# Reading substitutions in a minibinder for holo-[acyl-carrier-protein] synthase

The target is a bacterial holo-[acyl-carrier-protein] synthase.

Target sequence: MKAWTTMIIGIGTDIIEIERIAKSHRQYGNKFLTRIFTQEEIRYAMAKKNPYPSLAVRFAAKEALIKATREGKFHNFDWLEAAIDTQNNGVPHFRFQNALARFLENATVHVSLSHSQHYAAATVVIEKI

Starting minibinder: NDEYAGLSLKERLALLKKQNMEAVENADPDLTEEDEIDQVLDRFFKPDPDSGDGSKITYSEFPHNDEAMAVLDLIVDAVREKKRQ

Predicted starting complex, target first:
């Protein structure tokens, strides 16, 4: 049994009204979604009867990630460099690309998602050895 | 990229609005409404990695901020009003 110390280098949480995402999609069209969500995230959400809880919770997750990475002084966050993947037995986890992936390469990123009828929430914890 | 660190939240929101409204005012007049709104969305959410010191402030500076999302509404309304004239 190896014993080691990890350090939490960032934490973020966010809550958003699900209707806020739905309204923005109605007002600005699909380009609003493609600027924030990857095609895989959109495909996953749109397969559901109501896609907006899944979209809203992914929006909240990325906002929480922004807060958590800002504590590590990451700047120039690109919404498309992070994606929530749930295909591995339904447990959500982030996948990262490009500058964000390089910033996080030696870190473990935890995410938890939840929504009610009207609100979506996410918490992100970043830890490093 | 800590150029915004000395600004209050209100000052950063004002900068977000100012930058985007200036971009609307200076946009190519031959762009369609749809193309100009598409450019607004790009500027609002996507960083400009090539802009040297001129990193444009984006929505990512305002997580959990209803006022910042309201700025997007104002900017898109300005595009639509301009195209009607």

Every structure and binding outcome here is a computed prediction, with no affinity measurement behind it.

## 1. D73A

Binder Asp73, in helix 4, hydrogen-bonds to target Tyr28. D73A is predicted to lose binding relative to the starting design, which remains the running best. The variant has no reliable placement on the target, perhaps because alanine cannot supply that hydrogen bond.

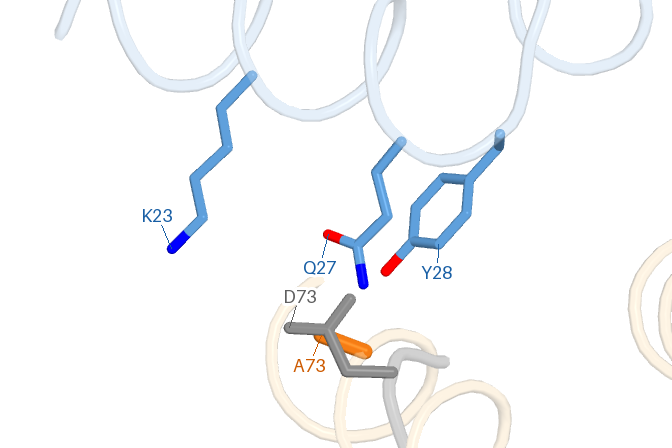
D73A near target Lys23, Gln27 and Tyr28, with the old side chain gray, the new one orange and target residues blue. These views use one predicted model apiece and draw its polar contacts as dashes; some don't hold up in repeat predictions, and the text doesn't count them.

## 2. F45R

Binder Phe45, in a loop, rests against target Phe32, Arg35, Ile36 and Trp79. With F45R, predicted recognition of the target is poorer. No clear binding mode emerges. Arginine probably suits this patch badly, bringing positive charge among hydrophobic side chains and close to Arg35.

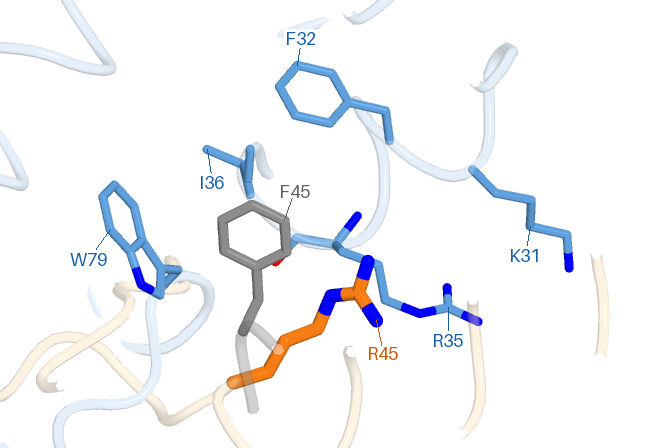
F45R with target Phe32, Arg35, Ile36 and Trp79.

## 3. E61K

Binder Glu61, in helix 3, forms a salt bridge with target Arg70. E61K likely makes the binder neither tighter nor looser than the running best, and is not kept. Lys61 finds no lasting partner, so the bridge seems to contribute little, as is common for exposed ion pairs.

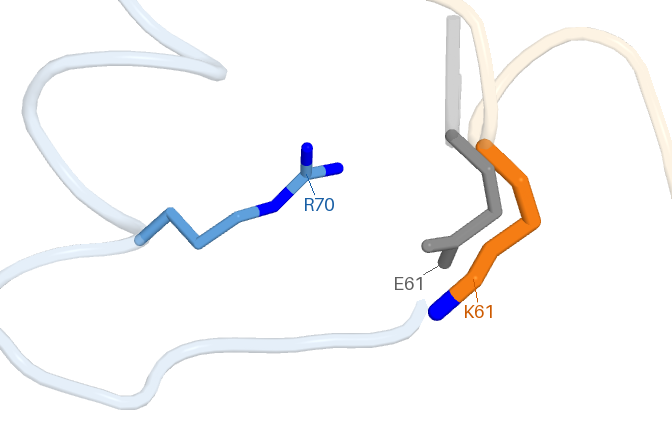
E61K with target Arg70.

## 4. L72M

Binder Leu72, in helix 4, leans on target Tyr28. For L72M, the predicted result is a gain in binding, and this variant becomes the running best. Met72 touches target Phe32 as well as Tyr28. Its longer, flexible side chain plausibly fills more of the space between the rings.

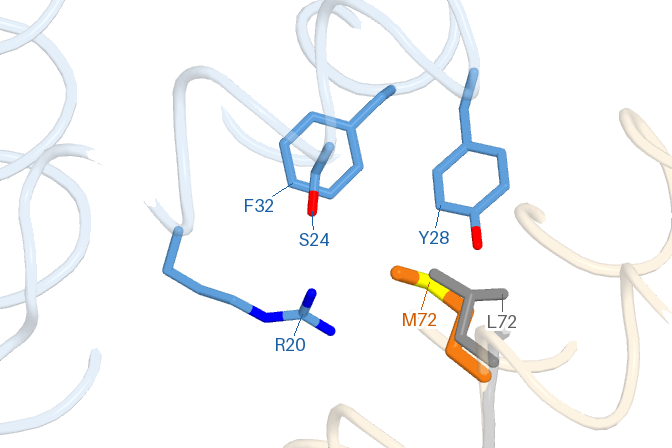
L72M with target Arg20, Ser24, Tyr28 and Phe32.

## 5. L41F, M69G and R80G

Binder Leu41, in helix 2, contacts target Lys31. In helix 4, Met69 lies against target Arg20, and Arg80 hydrogen-bonds to the backbone of target Gln27. Modelled recognition is far poorer in this variant, whose position on the target is uncertain. The glycines remove side chains and may weaken the helix, although no substitution can be singled out.

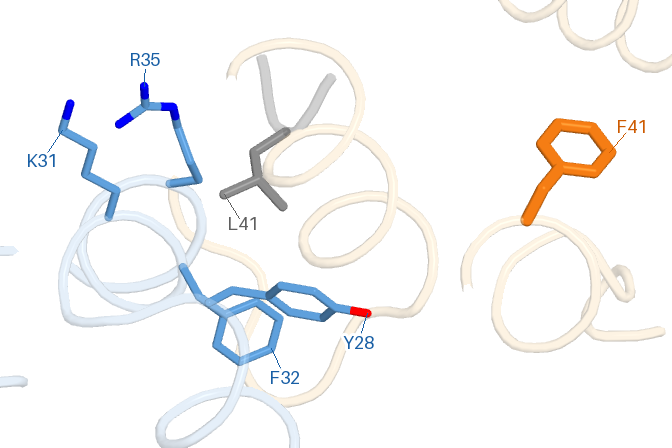
L41F with target Tyr28, Lys31, Phe32 and Arg35.

## 6. D38L and D53N

Binder Asp38, in helix 2, forms salt bridges with target Lys31 and Arg35, while loop residue Asp53 has no regular partner. The substitutions likely make a much looser binder, and the complex cannot be modelled reliably. Leucine may be awkward beside those charged groups, but its effect cannot be separated from that of D53N.

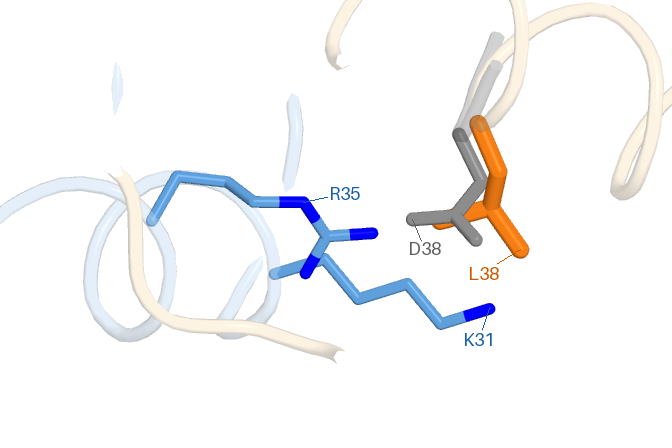
D38L with target Lys31 and Arg35.

## 7. F45L, S60T and M72Q

Binder Phe45 covers the patch around target Phe32 and Trp79, Ser60 in helix 3 touches target Phe77, and Met72 meets target Tyr28 and Phe32. The prediction is a large loss relative to the running best, with no dependable structure. Shrinking one hydrophobic side chain and making another polar could jointly weaken the packing around Phe32.

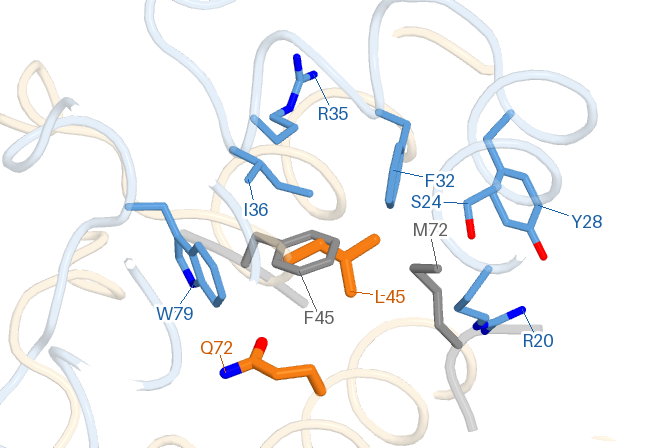
F45L and M72Q with target Tyr28, Phe32, Ile36 and Trp79.

## 8. M69A

Binder Met69 lies against target Arg20 and shares a hydrogen bond with it through the backbone. With M69A, computed recognition is far poorer, and the binder finds no settled position. Alanine retains the backbone and favors helices, so the likely cause is lost side-chain packing, against the target or within the binder.

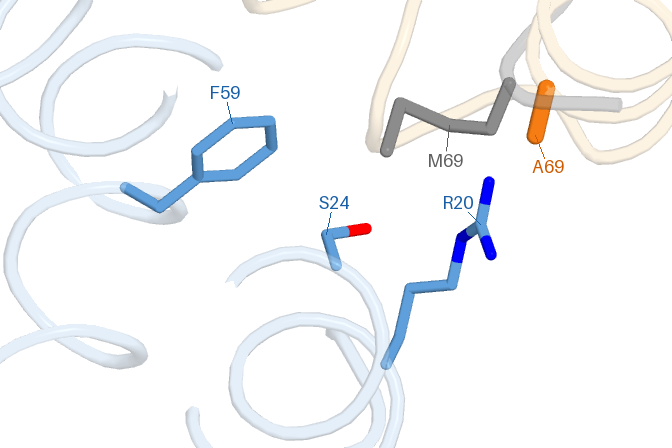
M69A with target Arg20, Ser24 and Phe59.

## 9. E34R, G52T and D73M

Binder Glu34 in helix 2 and Gly52 in a loop make no persistent target contact. Asp73 now pairs with target Arg20 as well as bonding to Tyr28. This variant likely binds much more loosely, and its placement is unresolved. Losing the carboxylate at 73 would fit the D73A result, though the other substitutions may contribute.

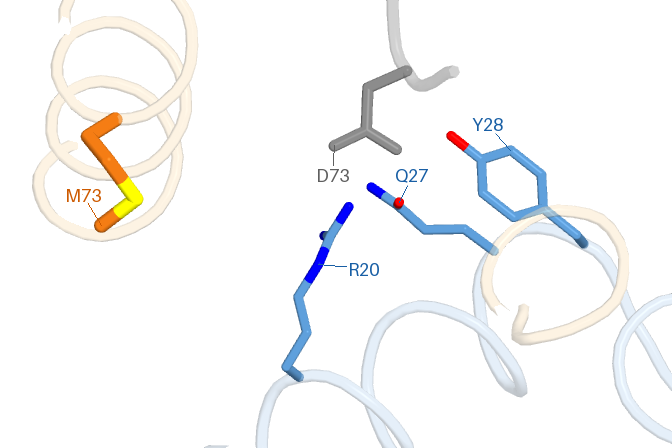
D73M with target Arg20, Gln27 and Tyr28.

## 10. E34A and D42N

Binder Glu34 has no stable target partner, whereas Asp42, also in helix 2, forms a salt bridge with target Arg35. Predicted binding falls far below the running best, and no trustworthy complex results. Asparagine keeps aspartate's shape without its charge, so the lost bridge is a reasonable suspect, though E34A also removes an acid.

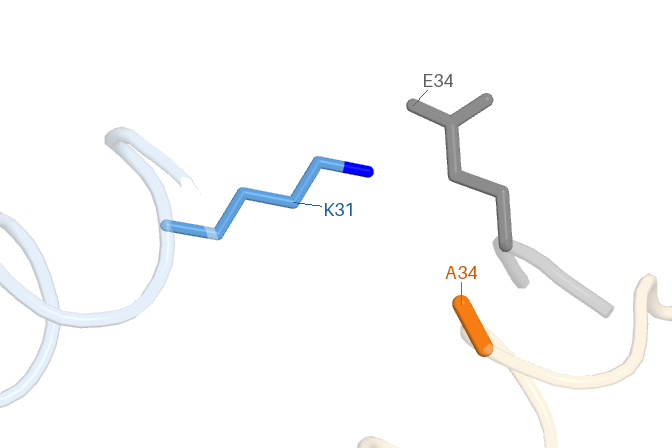
E34A with target Lys31.

## 11. F45W, S60Y and M69E

Binder Phe45 sits on the target's Phe32 patch, Ser60 against target Phe77, and Met69 against target Arg20. Recognition is predicted to be far poorer, with no well-defined binding mode. The larger rings may crowd the interface, and glutamate may not replace methionine's packing despite the nearby arginine.

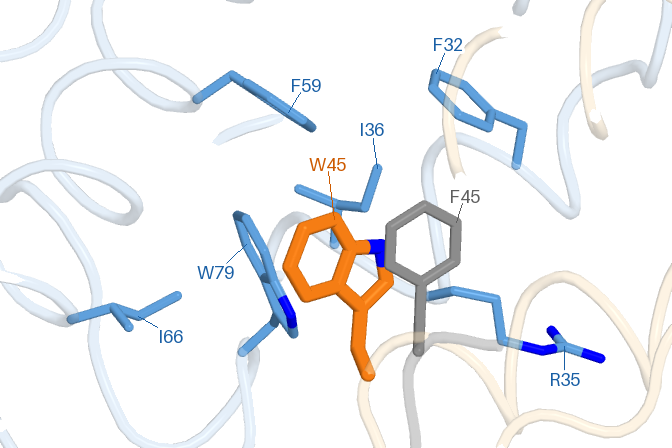
F45W with target Phe32, Arg35, Ile36 and Trp79.

## 12. D35E and D38S

In binder helix 2, Asp35 makes no consistent target contact, and Asp38 bridges to target Lys31 and Arg35. The substitutions likely make a tighter binder, and both enter the running best.

Glu35 remains unengaged, and Ser38 only grazes the former salt-bridge partners, so those bridges appear dispensable. Binder Leu41 gains target Tyr28 and Arg35, while binder Tyr59 and His64 lose hydrogen bonds to target Glu63 and Asp14, respectively. A small polar residue at 38 may let helix 2 settle better, but neither substitution is tested alone.

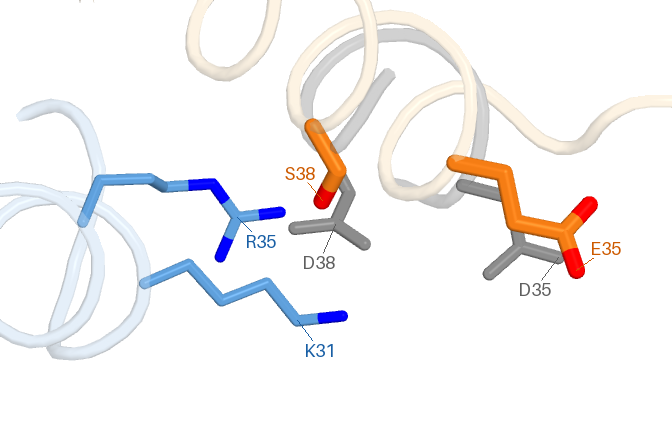
D38S and D35E with target Lys31 and Arg35.

## 13. L41V, P49A and V76I

Binder Leu41 contacts target Tyr28, Lys31 and Arg35. Loop residue Pro49 brushes target Asn76, and Val76 in helix 4 rests on target Tyr28. The computed result is a large loss of binding relative to the running best.

The binder shifts. Val41 keeps only Lys31, Ile76 stays on Tyr28, and Ala49 meets Asn76 and gains a backbone hydrogen bond with target Phe77. Binder Phe45 leaves target Ile36 and Trp79, so lost packing may outweigh the new bond.

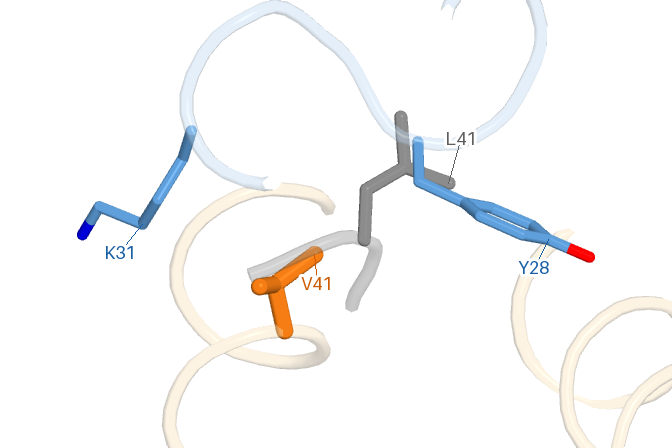
L41V with target Tyr28 and Lys31.

## 14. I37M, M72I and R80A

Binder Ile37, in helix 2, skims target Tyr28, Met72 presses against that ring, and Arg80 bonds to the backbone of target Gln27. Expected recognition is far poorer, and the variant cannot be placed with certainty. Alanine cannot make the Arg80 bond, and β-branched isoleucine may fit poorly at 72, but the cause stays open.

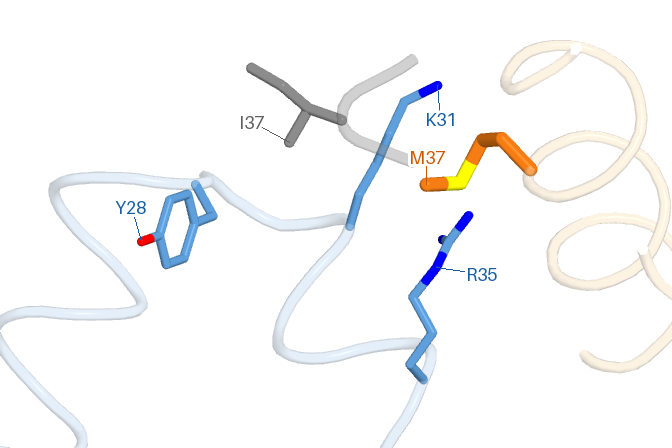
I37M with target Tyr28, Lys31 and Arg35.

## 15. Y59F, P63L and M72L

In binder helix 3, Tyr59 now lacks a steady target contact, and Pro63 only brushes target Glu63 and Arg70. Met72 rests on target Tyr28. These substitutions likely make a much tighter binder, and all are carried into the running best.

The binder moves on the target. Binder Phe59 nestles against target Phe32, Arg35, Ile36 and Trp79, taking over Ile36 and Trp79 from binder Phe45. Leu63 reaches target Ile16, Arg20, Ile21, Phe32 and Phe59, while Leu72, the original residue restored, stays on Tyr28.

Removing tyrosine's hydroxyl plausibly eases burial, and replacing proline offers more hydrophobic reach and a freer backbone. The credit belongs to the combination.

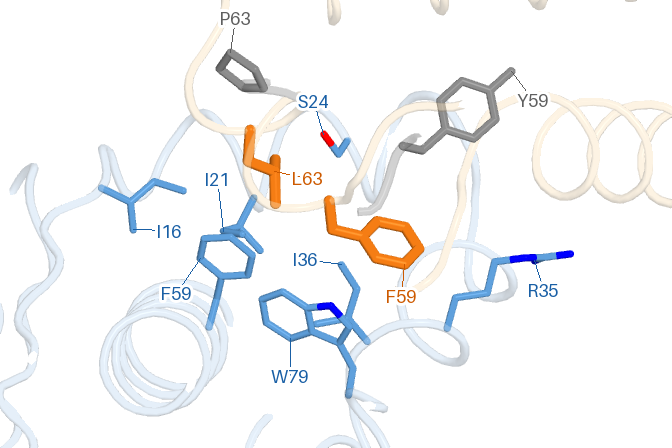
P63L and Y59F with target Ile16, Ile21, Arg35, Ile36, Phe59 and Trp79.

## 16. E34Y

Binder Glu34 makes only glancing contact with target Lys31. For E34Y, the prediction is a large loss of binding, with no convincing placement. So light a contact does not explain this, although every variant lacking Glu34 has fared badly, and its charge may matter near this basic surface.

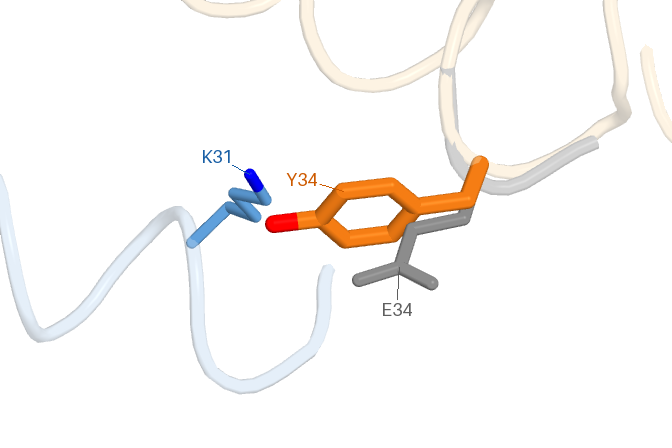
E34Y with target Lys31.

## 17. D48E, F59L and L63F

Binder loop residue Asp48 hydrogen-bonds to the backbone of target Asn76 and Phe77. Binder Phe59 and Leu63 occupy the hydrophobic surface around target Phe32. Modelled recognition is poorer than for the running best.

Glu48 loses the loop contacts, and Leu59 no longer reaches target Arg35. Phe63 adds target Ser24 and Ile36, but the extra coverage apparently does not compensate. Glutamate may be too long for the backbone bonds.

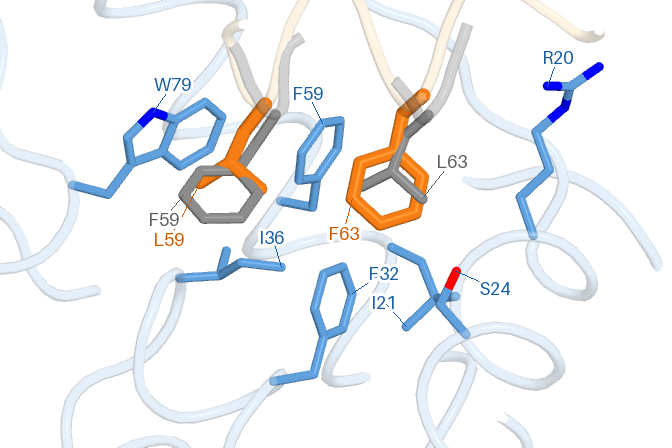
L63F and F59L with target Arg20, Ile21, Phe32, Ile36, Phe59 and Trp79.

## 18. G6N

Binder Gly6 lies in a loop away from the target. G6N likely leaves binding neither tighter nor looser, and the running best stands. Asn6 is equally out of reach, which probably explains the indifference.

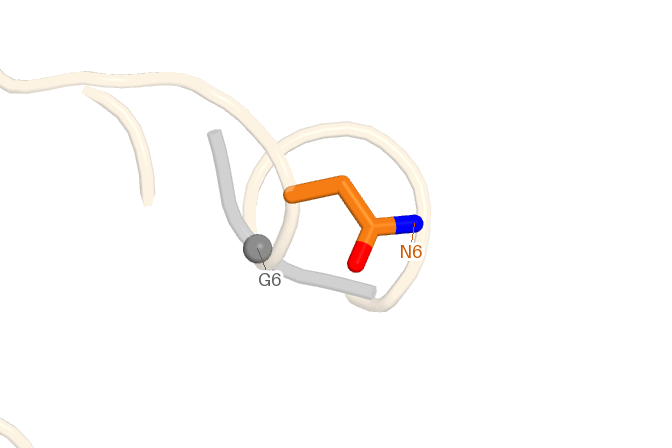
G6N, with no target residue close enough to draw.

## 19. D50H and D66F

Binder loop residue Asp50 hydrogen-bonds to target His75, and Asp66 in helix 4 forms a salt bridge with target Arg20. The predicted result is a loss of binding relative to the running best. His50 merely grazes target Asn76, and Phe66 lies against Arg20 without pairing with its charge. These contacts seem poor replacements for the polar ones.

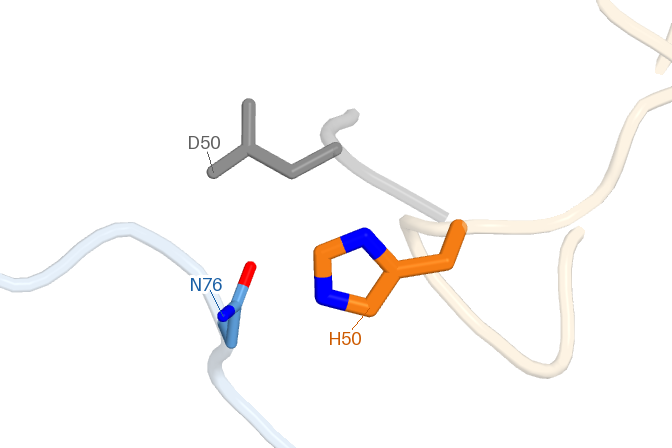
D50H with target Asn76.

## What the target wants

The best design is variant 15, predicted to bind far better than the start. Its net substitutions are D35E, D38S, Y59F and P63L.

Final minibinder: NDEYAGLSLKERLALLKKQNMEAVENADPDLTEEEEISQVLDRFFKPDPDSGDGSKITFSEFLHNDEAMAVLDLIVDAVREKKRQ

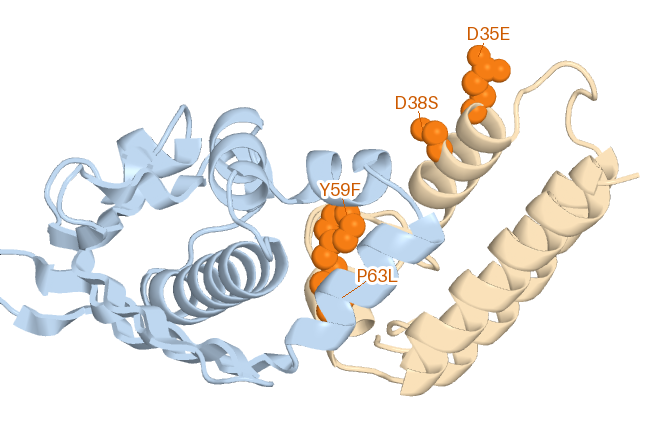
The final complex, with the target pale blue, the binder pale orange and side chains that differ from the start as orange spheres.

The predictions favor a hydrophobic center, with binder Phe59 and Leu63 covering the target surface formed by Ile16, Ile21, Phe32, Ile36, Phe59 and Trp79. Binder Leu41, Phe45 and Phe62 also gather around target Phe32. Along helix 4, they favor methionine at 69 against target Arg20, and leucine or methionine at 72 beside Val76 on target Tyr28.

At the rim, the favored design uses short acids: binder Asp42 for target Arg35, Asp66 for Arg20, Asp73 for Lys23 and Tyr28, and Asp48 and Asp50 for the loop from His75 to Phe77. Small, polar Ser38 bonds to target Arg35, His64 to target Asp14, and Arg80 to the backbone of target Gln27. Many of these preferences rest on contacts or combined substitutions only.

Single substitutions give the clearest warnings. The predictions disfavor a positive charge at binder position 45, trimming Met69 or Asp73 to alanine, and replacing Glu34 with tyrosine.